Minibinder design against alpha-ribazole phosphatase from Brachymonas denitrificans

The starting design was a 93-residue minibinder, modelled with its third helix and C-terminus lying against the phosphatase. All structures and binding effects described here were computed predictions, not measurements.

Target sequence: MMPHTPITPHWWLLRHAAPLVQEGVCYGQLDVSADIEGTHHAALNFSRFVQSRHAAQGGTRIRLLASPLQRCLQLARTVERQLLQKGLHCQLQTDERLMEMDFGDWEGQPWDNVSRKEWDDWMADFAGYEVGRRGESLAQMIARVQQARQEQAPAEPGEWIVWVTHAGVIKALELLGQGLSASDITSPRQWPQASCTYGQWLAAPLSLGSASV

Starting binder sequence: MKKKVDASKMSDKEFDEFLKKSKILENNVIAEILKAGRKEAKSSKDEDSELIVYVDEDENGNITVRIGGKAAENPAFEKEYRKIYIKQAKLLQ

This is the structural model for those sequences.
């Protein structure tokens, strides 16, 4: 008996709605809320997408994994409620590895407050510099995102997995989908320039971890 | 493998070759900053408005670039290089 098609998880990335933060301010892991109406619209639109692309084709199960930051968790809870109301089996869990990059002491301040020395140090060691003194490096953030990906697998064929997360995590996954690892990132040129729009989603550009060898 | 050049005294061809040979083009942010600084230095009527570029390559091939000279202290250049850095940082959140 040979499978003719490997079971491919349907893995989606849903970005939180616009954060309630002043333009030009670094926020990272600060627990700022998202726009309430934007969050409602994102949840409604995504739930309709699930109905039309998953449930309409016989799909019954969805697993939501959300950043614990409120702008993501509020969206995830709203999606969960709407999918349950549509009769889908939906489970929600949080994972700290889906949080946005930690910018340390830069968080809550205008980007203009970052010193020239800090900018120069970061650009000189783009992947390895720990921003904001006590924040993460890009390499550290990519590593935790990769760990989270590798530890996920669908419980059964056809289950959708949805990450409710942030732009930095989505871009890290795009880099990983290009076949790059954290150790391969040596310059800003390699960082994705395009952003998923607030409250929108995309298919993940690579596979989740596999339970098979 | 240290290098020091006055980018404000180079022709456009010499500057392009310098960026290529020193691998500065591999870092788009640094390359953009140097181009902005050289443009500012060359447009200055002050003959002492030099843009000095220091390039240091370590044993692993990592490139460190520092900028000096009077042009590097110009407020117009500071405004431009901060725009470049902030644009890059916003791509991360």
């Amino acid at each position: 008996m040979m499978p003719h098609t490997p079971i491919t998880p349907h893995w989606w990335l849903l970005r939180h709605a616009a954060p309630l933060v002043q333009e030009g301010v670094c926020y990272g892991q600060l627990d700022v809320s998202a726009d309430i109406e934007g969050t409602h619209h994102a949840a409604l639109n995504f739930s309709r997408f699930v109905q039309s692309r998953h449930a309409a084709q016989g799909g019954t199960r969805i697993r939501l994994l959300a950043s614990p930051l409120q702008r993501c968790l509020q969206l995830a809870r709203t999606v969960e409620r709407q999918l349950l109301q549509k009769g889908l089996h939906c489970q929600l869990q949080t994972d700290e590895r889906l949080m946005e990059m930690d910018f340390g002491d830069w968080e809550g301040q205008p980007w203009d407050n970052v010193s020239r020395k800090e900018w120069d140090d970061w650009m000189a060691d783009f992947a390895g510099y720990e921003v904001g003194r006590r924040g993460e490096s890009l390499a550290q953030m990519i590593a935790r995102v990769q760990q989270a990906r590798q530890e996920q697998a669908p419980a059964e064929p056809g289950e959708w997995i949805v990450w409710v997360t942030h732009a930095g995590v989505i871009k890290a996954l795009e880099l990983l989908g290009q076949g790059l690892s954290a150790s391969d990132i040596t310059s800003p040129r390699q960082w994705p320039q395009a952003s998923c729009t607030y409250g929108q989603w995309l298919a993940a550009p690579l596979s989740l971890g596999s339970a098979s060898v | 493998m240290k290098k020091k050049v006055d980018a404000s005294k180079m022709s456009d061809k010499e500057f392009d070759e310098f960026l290529k040979k020193s691998k500065i083009l591999e870092n788009n942010v640094i390359a953009e900053i140097l181009k902005a600084g050289r443009k500012e230095a060359k447009s200055s009527k002050d003959e002492d408005s030099e843009l000095i570029v220091y390039v240091d390559e370590d044993e692993n091939g990592n490139i460190t670039v520092r900028i000096g000279g009077k042009a590097a202290e110009n407020p117009a250049f500071e405004k431009e290089y901060r725009k470049i850095y902030i644009k890059q940082a916003k791509l991360l959140q």

Binder Leu92 sat among the target's Phe103, Trp122 and Trp191, and the terminal Gln93 hydrogen-bonded to the target loop around Tyr27. Earlier turns of the helix ran past target Trp111, Arg116 and Trp119, while binder residues 25 to 29 met Met123 and Ser187 to Arg189. Each mutant was made from, and compared with, the best design so far, called the reference.

1. The predicted outcome for isoleucine 30 to methionine with leucine 92 to phenylalanine was a gain in binding. In helix 3, Phe92 kept leucine's contacts and also reached the target's Met101, Phe126 and Leu138. Position 30, in helix 2, went from grazing target Met123 to having no stable contact. Fuller packing of the hydrophobic pocket seemed the likelier cause, although neither replacement was tested alone. This mutant became the reference.

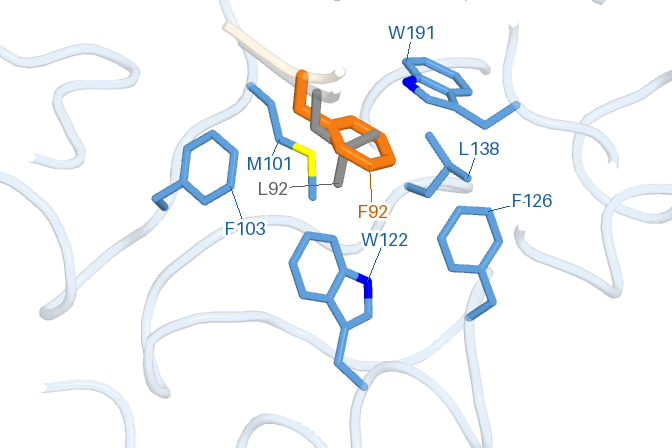
Leucine 92 to phenylalanine among target Met101, Phe103, Trp122, Phe126, Leu138 and Trp191, with the old side chain gray, the new one orange and target residues blue. The close-ups each come from a single predicted structure, whose polar contacts are dashed; the text counts only contacts that most of the models share.

2. Arginine 82 to leucine was predicted to be highly detrimental to binding. From helix 3, the arginine had hydrogen-bonded to the backbone of target Asp112 and Val114. Leucine, which has no side-chain donors, packed against target Trp119 instead, apparently a poor exchange for that polar anchor.

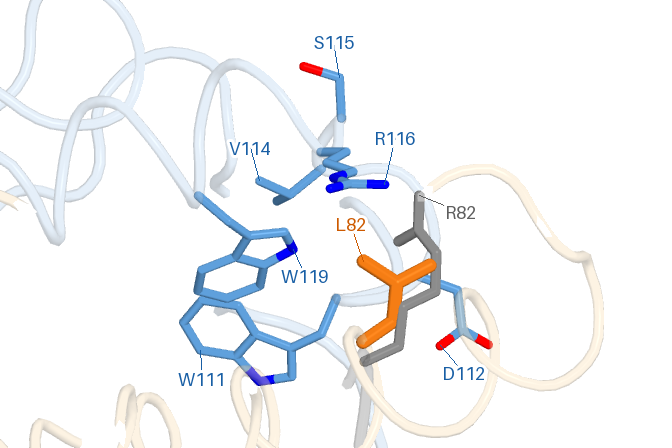
Arginine 82 to leucine beside target Trp111, Asp112, Val114, Arg116 and Trp119.

3. With phenylalanine 92 to glutamate in place, the target was predicted to be engaged far worse than by the reference. No reliable pose emerged. Burying a carboxylate among the nonpolar side chains that had surrounded the ring would probably have been costly.

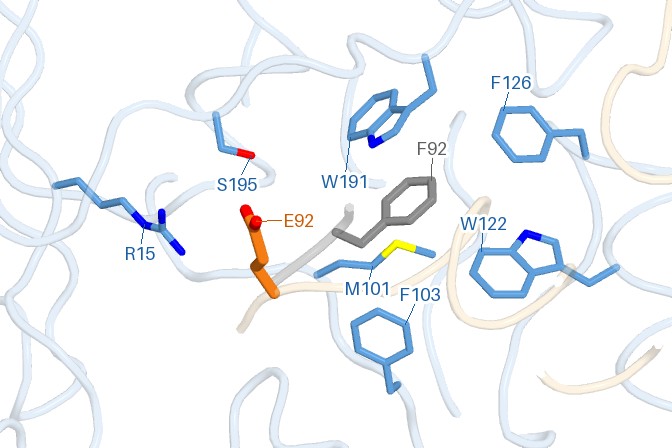
Phenylalanine 92 to glutamate, laid onto the reference pose, near target Phe103, Trp122, Phe126 and Trp191.

4. For arginine 82 to asparagine, isoleucine 86 to tryptophan and leucine 91 to methionine, all in helix 3, the computed outcome was a large loss. The complex could not be modelled with confidence. Asparagine may have been too short to replace arginine's hydrogen bonds, and tryptophan too bulky where isoleucine had met target Trp111 and Trp119. Leu91 had packed against target Trp191 and Gln193. The three effects could not be separated.

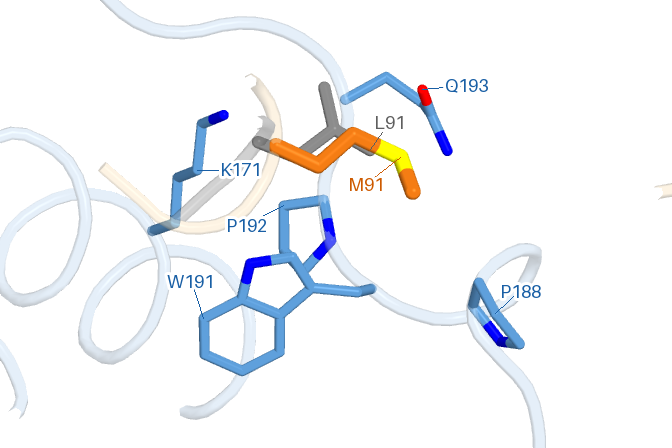
Leucine 91 to methionine near target Lys171, Trp191, Pro192 and Gln193.

5. Asparagine 27 to tyrosine was predicted to harm binding severely. This loop asparagine had hydrogen-bonded to the backbone of target Met123 and rested on Pro188, whereas tyrosine only brushed Thr186 and Ser187. The binder's neighbouring Asn28 also lost its hold on target Arg189, suggesting that the large ring disturbed the local fit.

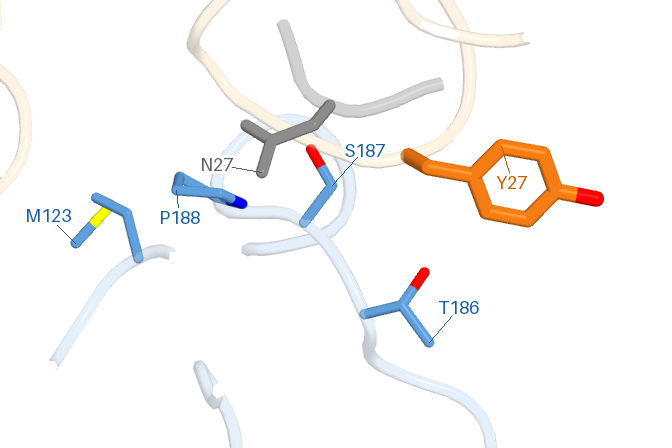
Asparagine 27 to tyrosine near target Met123, Thr186, Ser187 and Pro188.

6. With phenylalanine 77 to leucine, tyrosine 81 to glutamate and glutamine 93 to alanine, modelled engagement was much poorer than the reference's. No dependable pose was found. In helix 3, Phe77 had skimmed target Arg116 and Tyr81 had packed against it. Alanine could not have made Gln93's side-chain bonds to the backbone of target Tyr27 and Gly28, one plausible contributor among the three replacements.

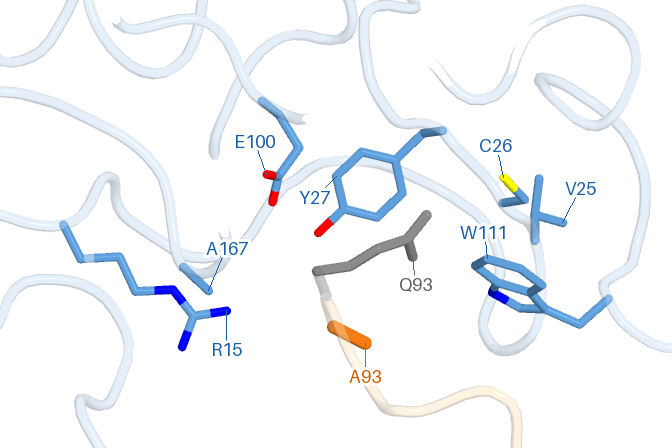
Glutamine 93 to alanine near target Arg15, Cys26, Tyr27 and Trp111.

7. Asparagine 27 to histidine with phenylalanine 92 to tyrosine gave a large predicted loss. Histidine kept the bond to the backbone of target Met123 but left Pro188. Tyr92 stayed among the target's aromatic residues but no longer reached Met101 or Leu138. Its hydroxyl may have suited the nonpolar pocket poorly, though either replacement could have been responsible.

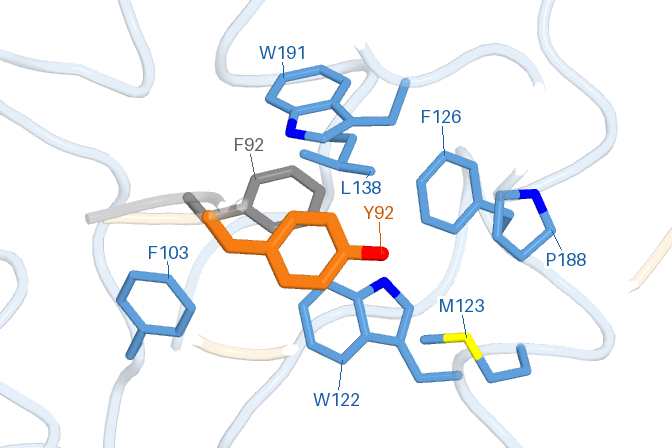
Phenylalanine 92 to tyrosine among target Phe103, Trp122, Phe126, Leu138 and Trp191.

8. Isoleucine 63 to leucine with tyrosine 81 to phenylalanine was predicted to be detrimental. Position 63, in strand 3, lost a marginal contact with target Ala124, and Phe81 lay against target Arg116 as tyrosine had. These small differences did not explain the result.

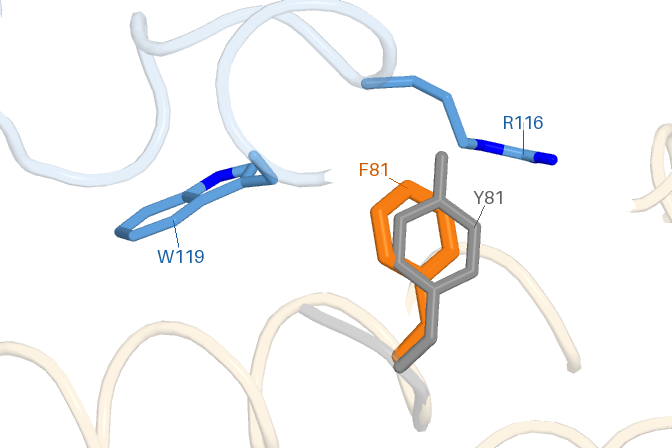
Tyrosine 81 to phenylalanine beside target Arg116 and Trp119.

9. With alanine 72 to aspartate in place, the target was predicted to be engaged better than by the reference. This loop position had reached target Arg116 only through a backbone hydrogen bond. Aspartate formed a salt bridge with it, and binder Tyr81 gained a hydrogen bond to the same arginine. Pairing the positive charge probably accounted for the improvement, and the mutant became the reference.

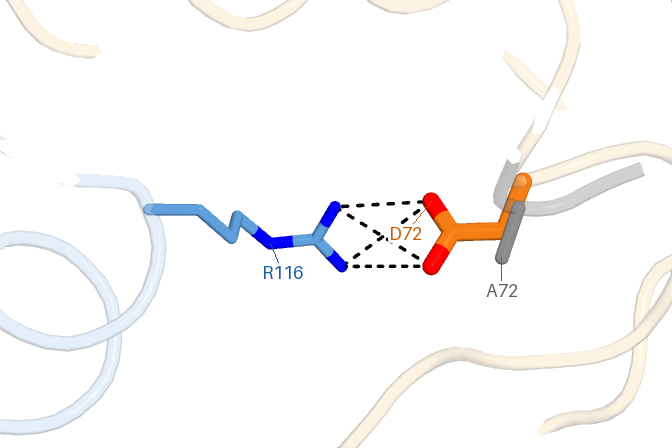
Alanine 72 to aspartate beside target Arg116.

10. The computed outcome for glutamate 26 to glutamine with glutamine 93 to aspartate was a loss. Loop residue 26 kept its backbone bond to target Ser187 and added one to Thr186. Asp93 retained only a backbone bond to target Arg15, giving up the contacts with Tyr27, Gly28 and Trp111. The shorter, charged terminal residue seemed the likelier cause.

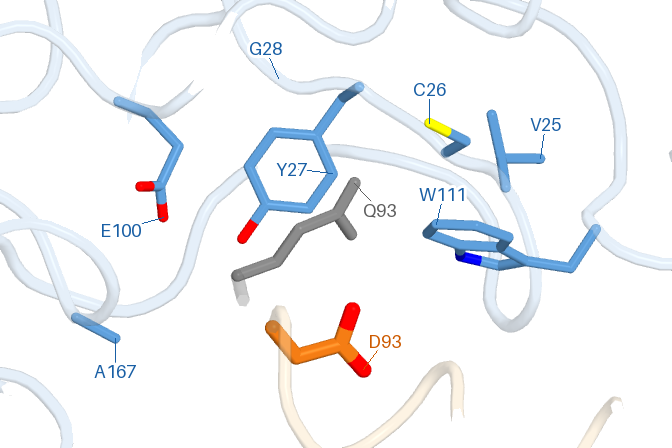
Glutamine 93 to aspartate near target Tyr27, Gly28, Glu100 and Trp111.

11. Glutamine 93 to serine was predicted to weaken binding. Serine kept the backbone bond to target Arg15 and still touched Tyr27, but lost Trp111 and the hydrogen bonds to Tyr27 and Gly28. As a lone replacement, it suggested that this site needed more reach than a small polar group offered.

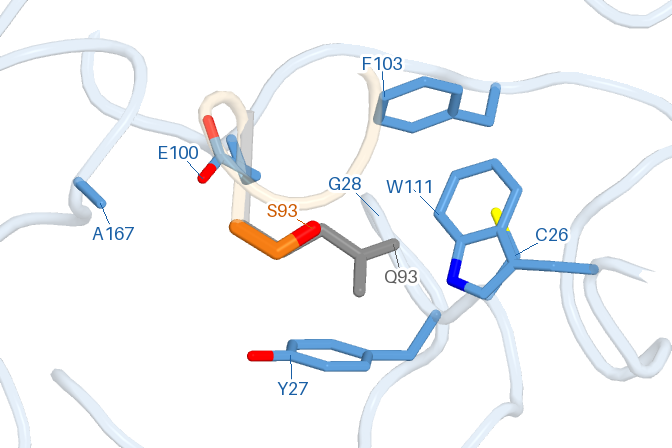
Glutamine 93 to serine near target Tyr27, Gly28 and Trp111.

12. With tyrosine 81 to leucine, predicted engagement was about as good as the reference's. Leucine still packed against target Arg116 without tyrosine's hydrogen bond, and binder Glu78 picked up a salt bridge to that arginine. Neither ring nor hydroxyl appeared essential in this background. The reference kept its tyrosine.

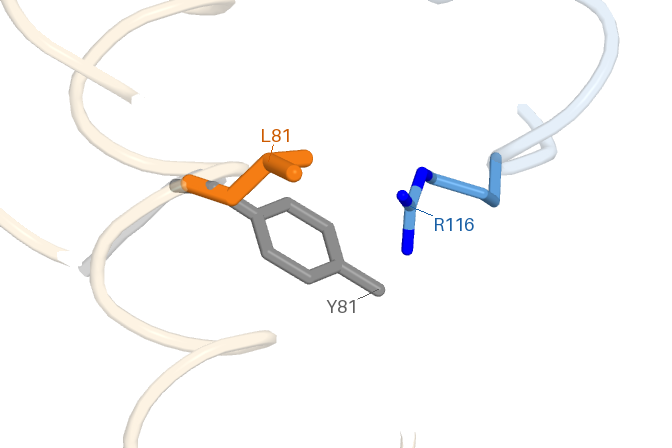
Tyrosine 81 to leucine beside target Arg116.

13. For leucine 25 to tryptophan with glutamine 93 to isoleucine, the predicted outcome was a wash. Loop residue 25 bonded to target Arg189 through its backbone, as before. Ile93 lost glutamine's side-chain hydrogen bonds but packed against target Glu100 and Phe103 as well as Tyr27 and Trp111, which may have compensated. Neither replacement was carried forward.

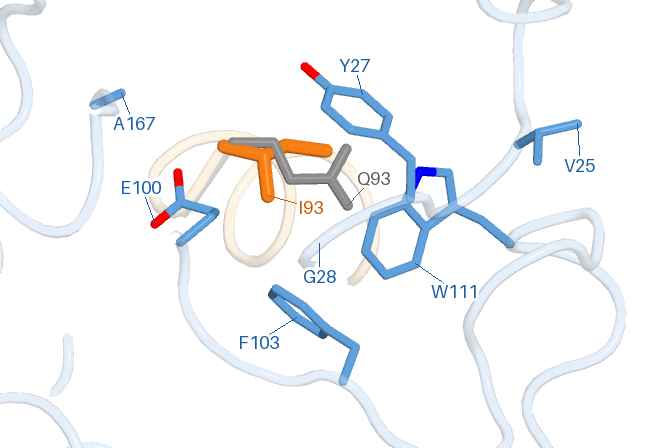
Glutamine 93 to isoleucine among target Tyr27, Glu100, Phe103 and Trp111.

14. Valine 29 to methionine, tyrosine 85 to phenylalanine and glutamine 93 to tyrosine were together predicted to be highly detrimental. In helix 2, Met29 kept target Met123 but lost Pro188. In helix 3, Phe85 gave up the hydrogen bond to target Asp120 and shifted from Met123 toward Trp111, Val114 and Trp122. Tyr93 preserved most of glutamine's contacts, so the damage may have arisen at 29 or 85, though none was isolated.

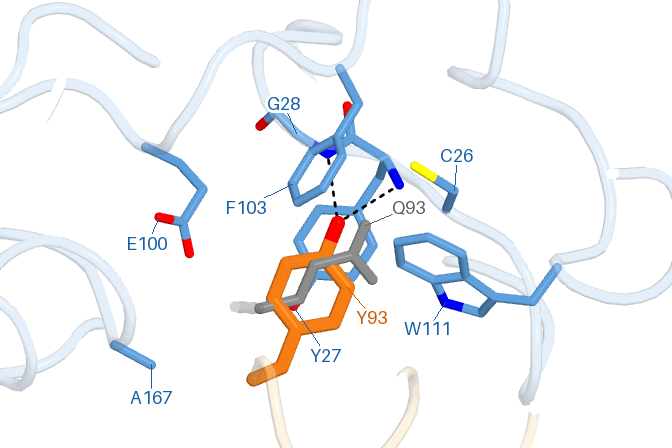
Glutamine 93 to tyrosine near target Tyr27, Gly28, Glu100, Phe103 and Trp111.

15. With isoleucine 86, lysine 90 and phenylalanine 92 each changed to methionine, the target was predicted to be engaged better than by the reference. Met86 kept target Trp111 and traded Trp119 for Gly24. Met90 lost lysine's salt bridge to target Glu23 and only grazed Trp111. Met92 stayed against target Trp122, Phe126, Leu138 and Trp191 but left Met101 and Phe103. Elsewhere, binder Arg82 exchanged its bond to target Val114 for a salt bridge with Asp112. Flexible side chains may have let helix 3 settle better, but the contacts gave no clear explanation. All three replacements were kept.

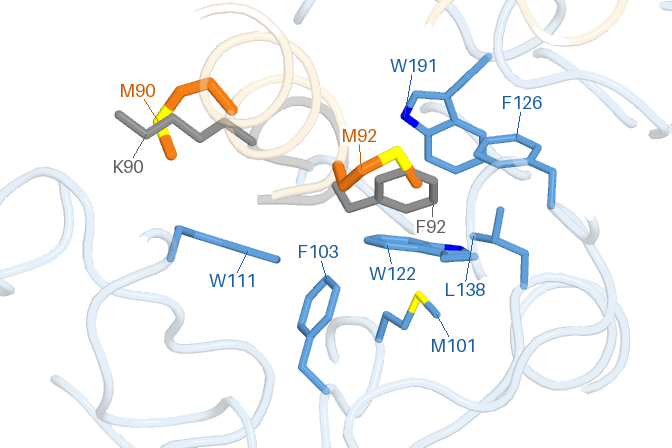
Phenylalanine 92 to methionine and lysine 90 to methionine near target Trp111, Trp122, Phe126, Leu138 and Trp191.

Mutant 15 was the best design overall, with a confidently modelled interface and far better predicted binding than the start. It differed from the starting design at Met30, Asp72, Met86, Met90 and Met92.

Final binder sequence: MKKKVDASKMSDKEFDEFLKKSKILENNVMAEILKAGRKEAKSSKDEDSELIVYVDEDENGNITVRIGGKADENPAFEKEYRKIYMKQAMLMQ

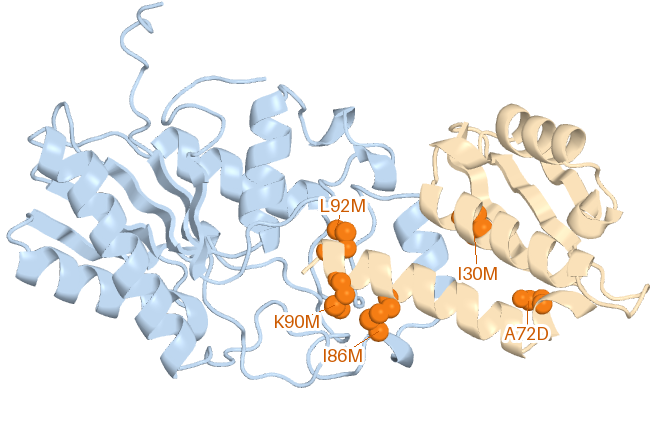
The final complex, with the target pale blue, the binder pale orange and side chains differing from the start as orange spheres.

Against this target, the predictions favored a sizeable nonpolar side chain at binder position 92, methionine or phenylalanine, in the pocket lined by Trp122, Phe126, Leu138 and Trp191. They favored aspartate at 72 opposite target Arg116, and arginine at 82 to hold target Asp112. Position 93 suited glutamine, or apparently isoleucine, either of which reached target Tyr27 and Trp111. Asn27, Val29 and Tyr85 were worth retaining on the binder, though the evidence for the latter two came only from a combined mutant. Position 81 tolerated leucine, and methionines at 86 and 90 were supported only together with Met92. The predictions disfavored glutamate at 92, leucine at 82, tyrosine at 27 and short side chains at 93.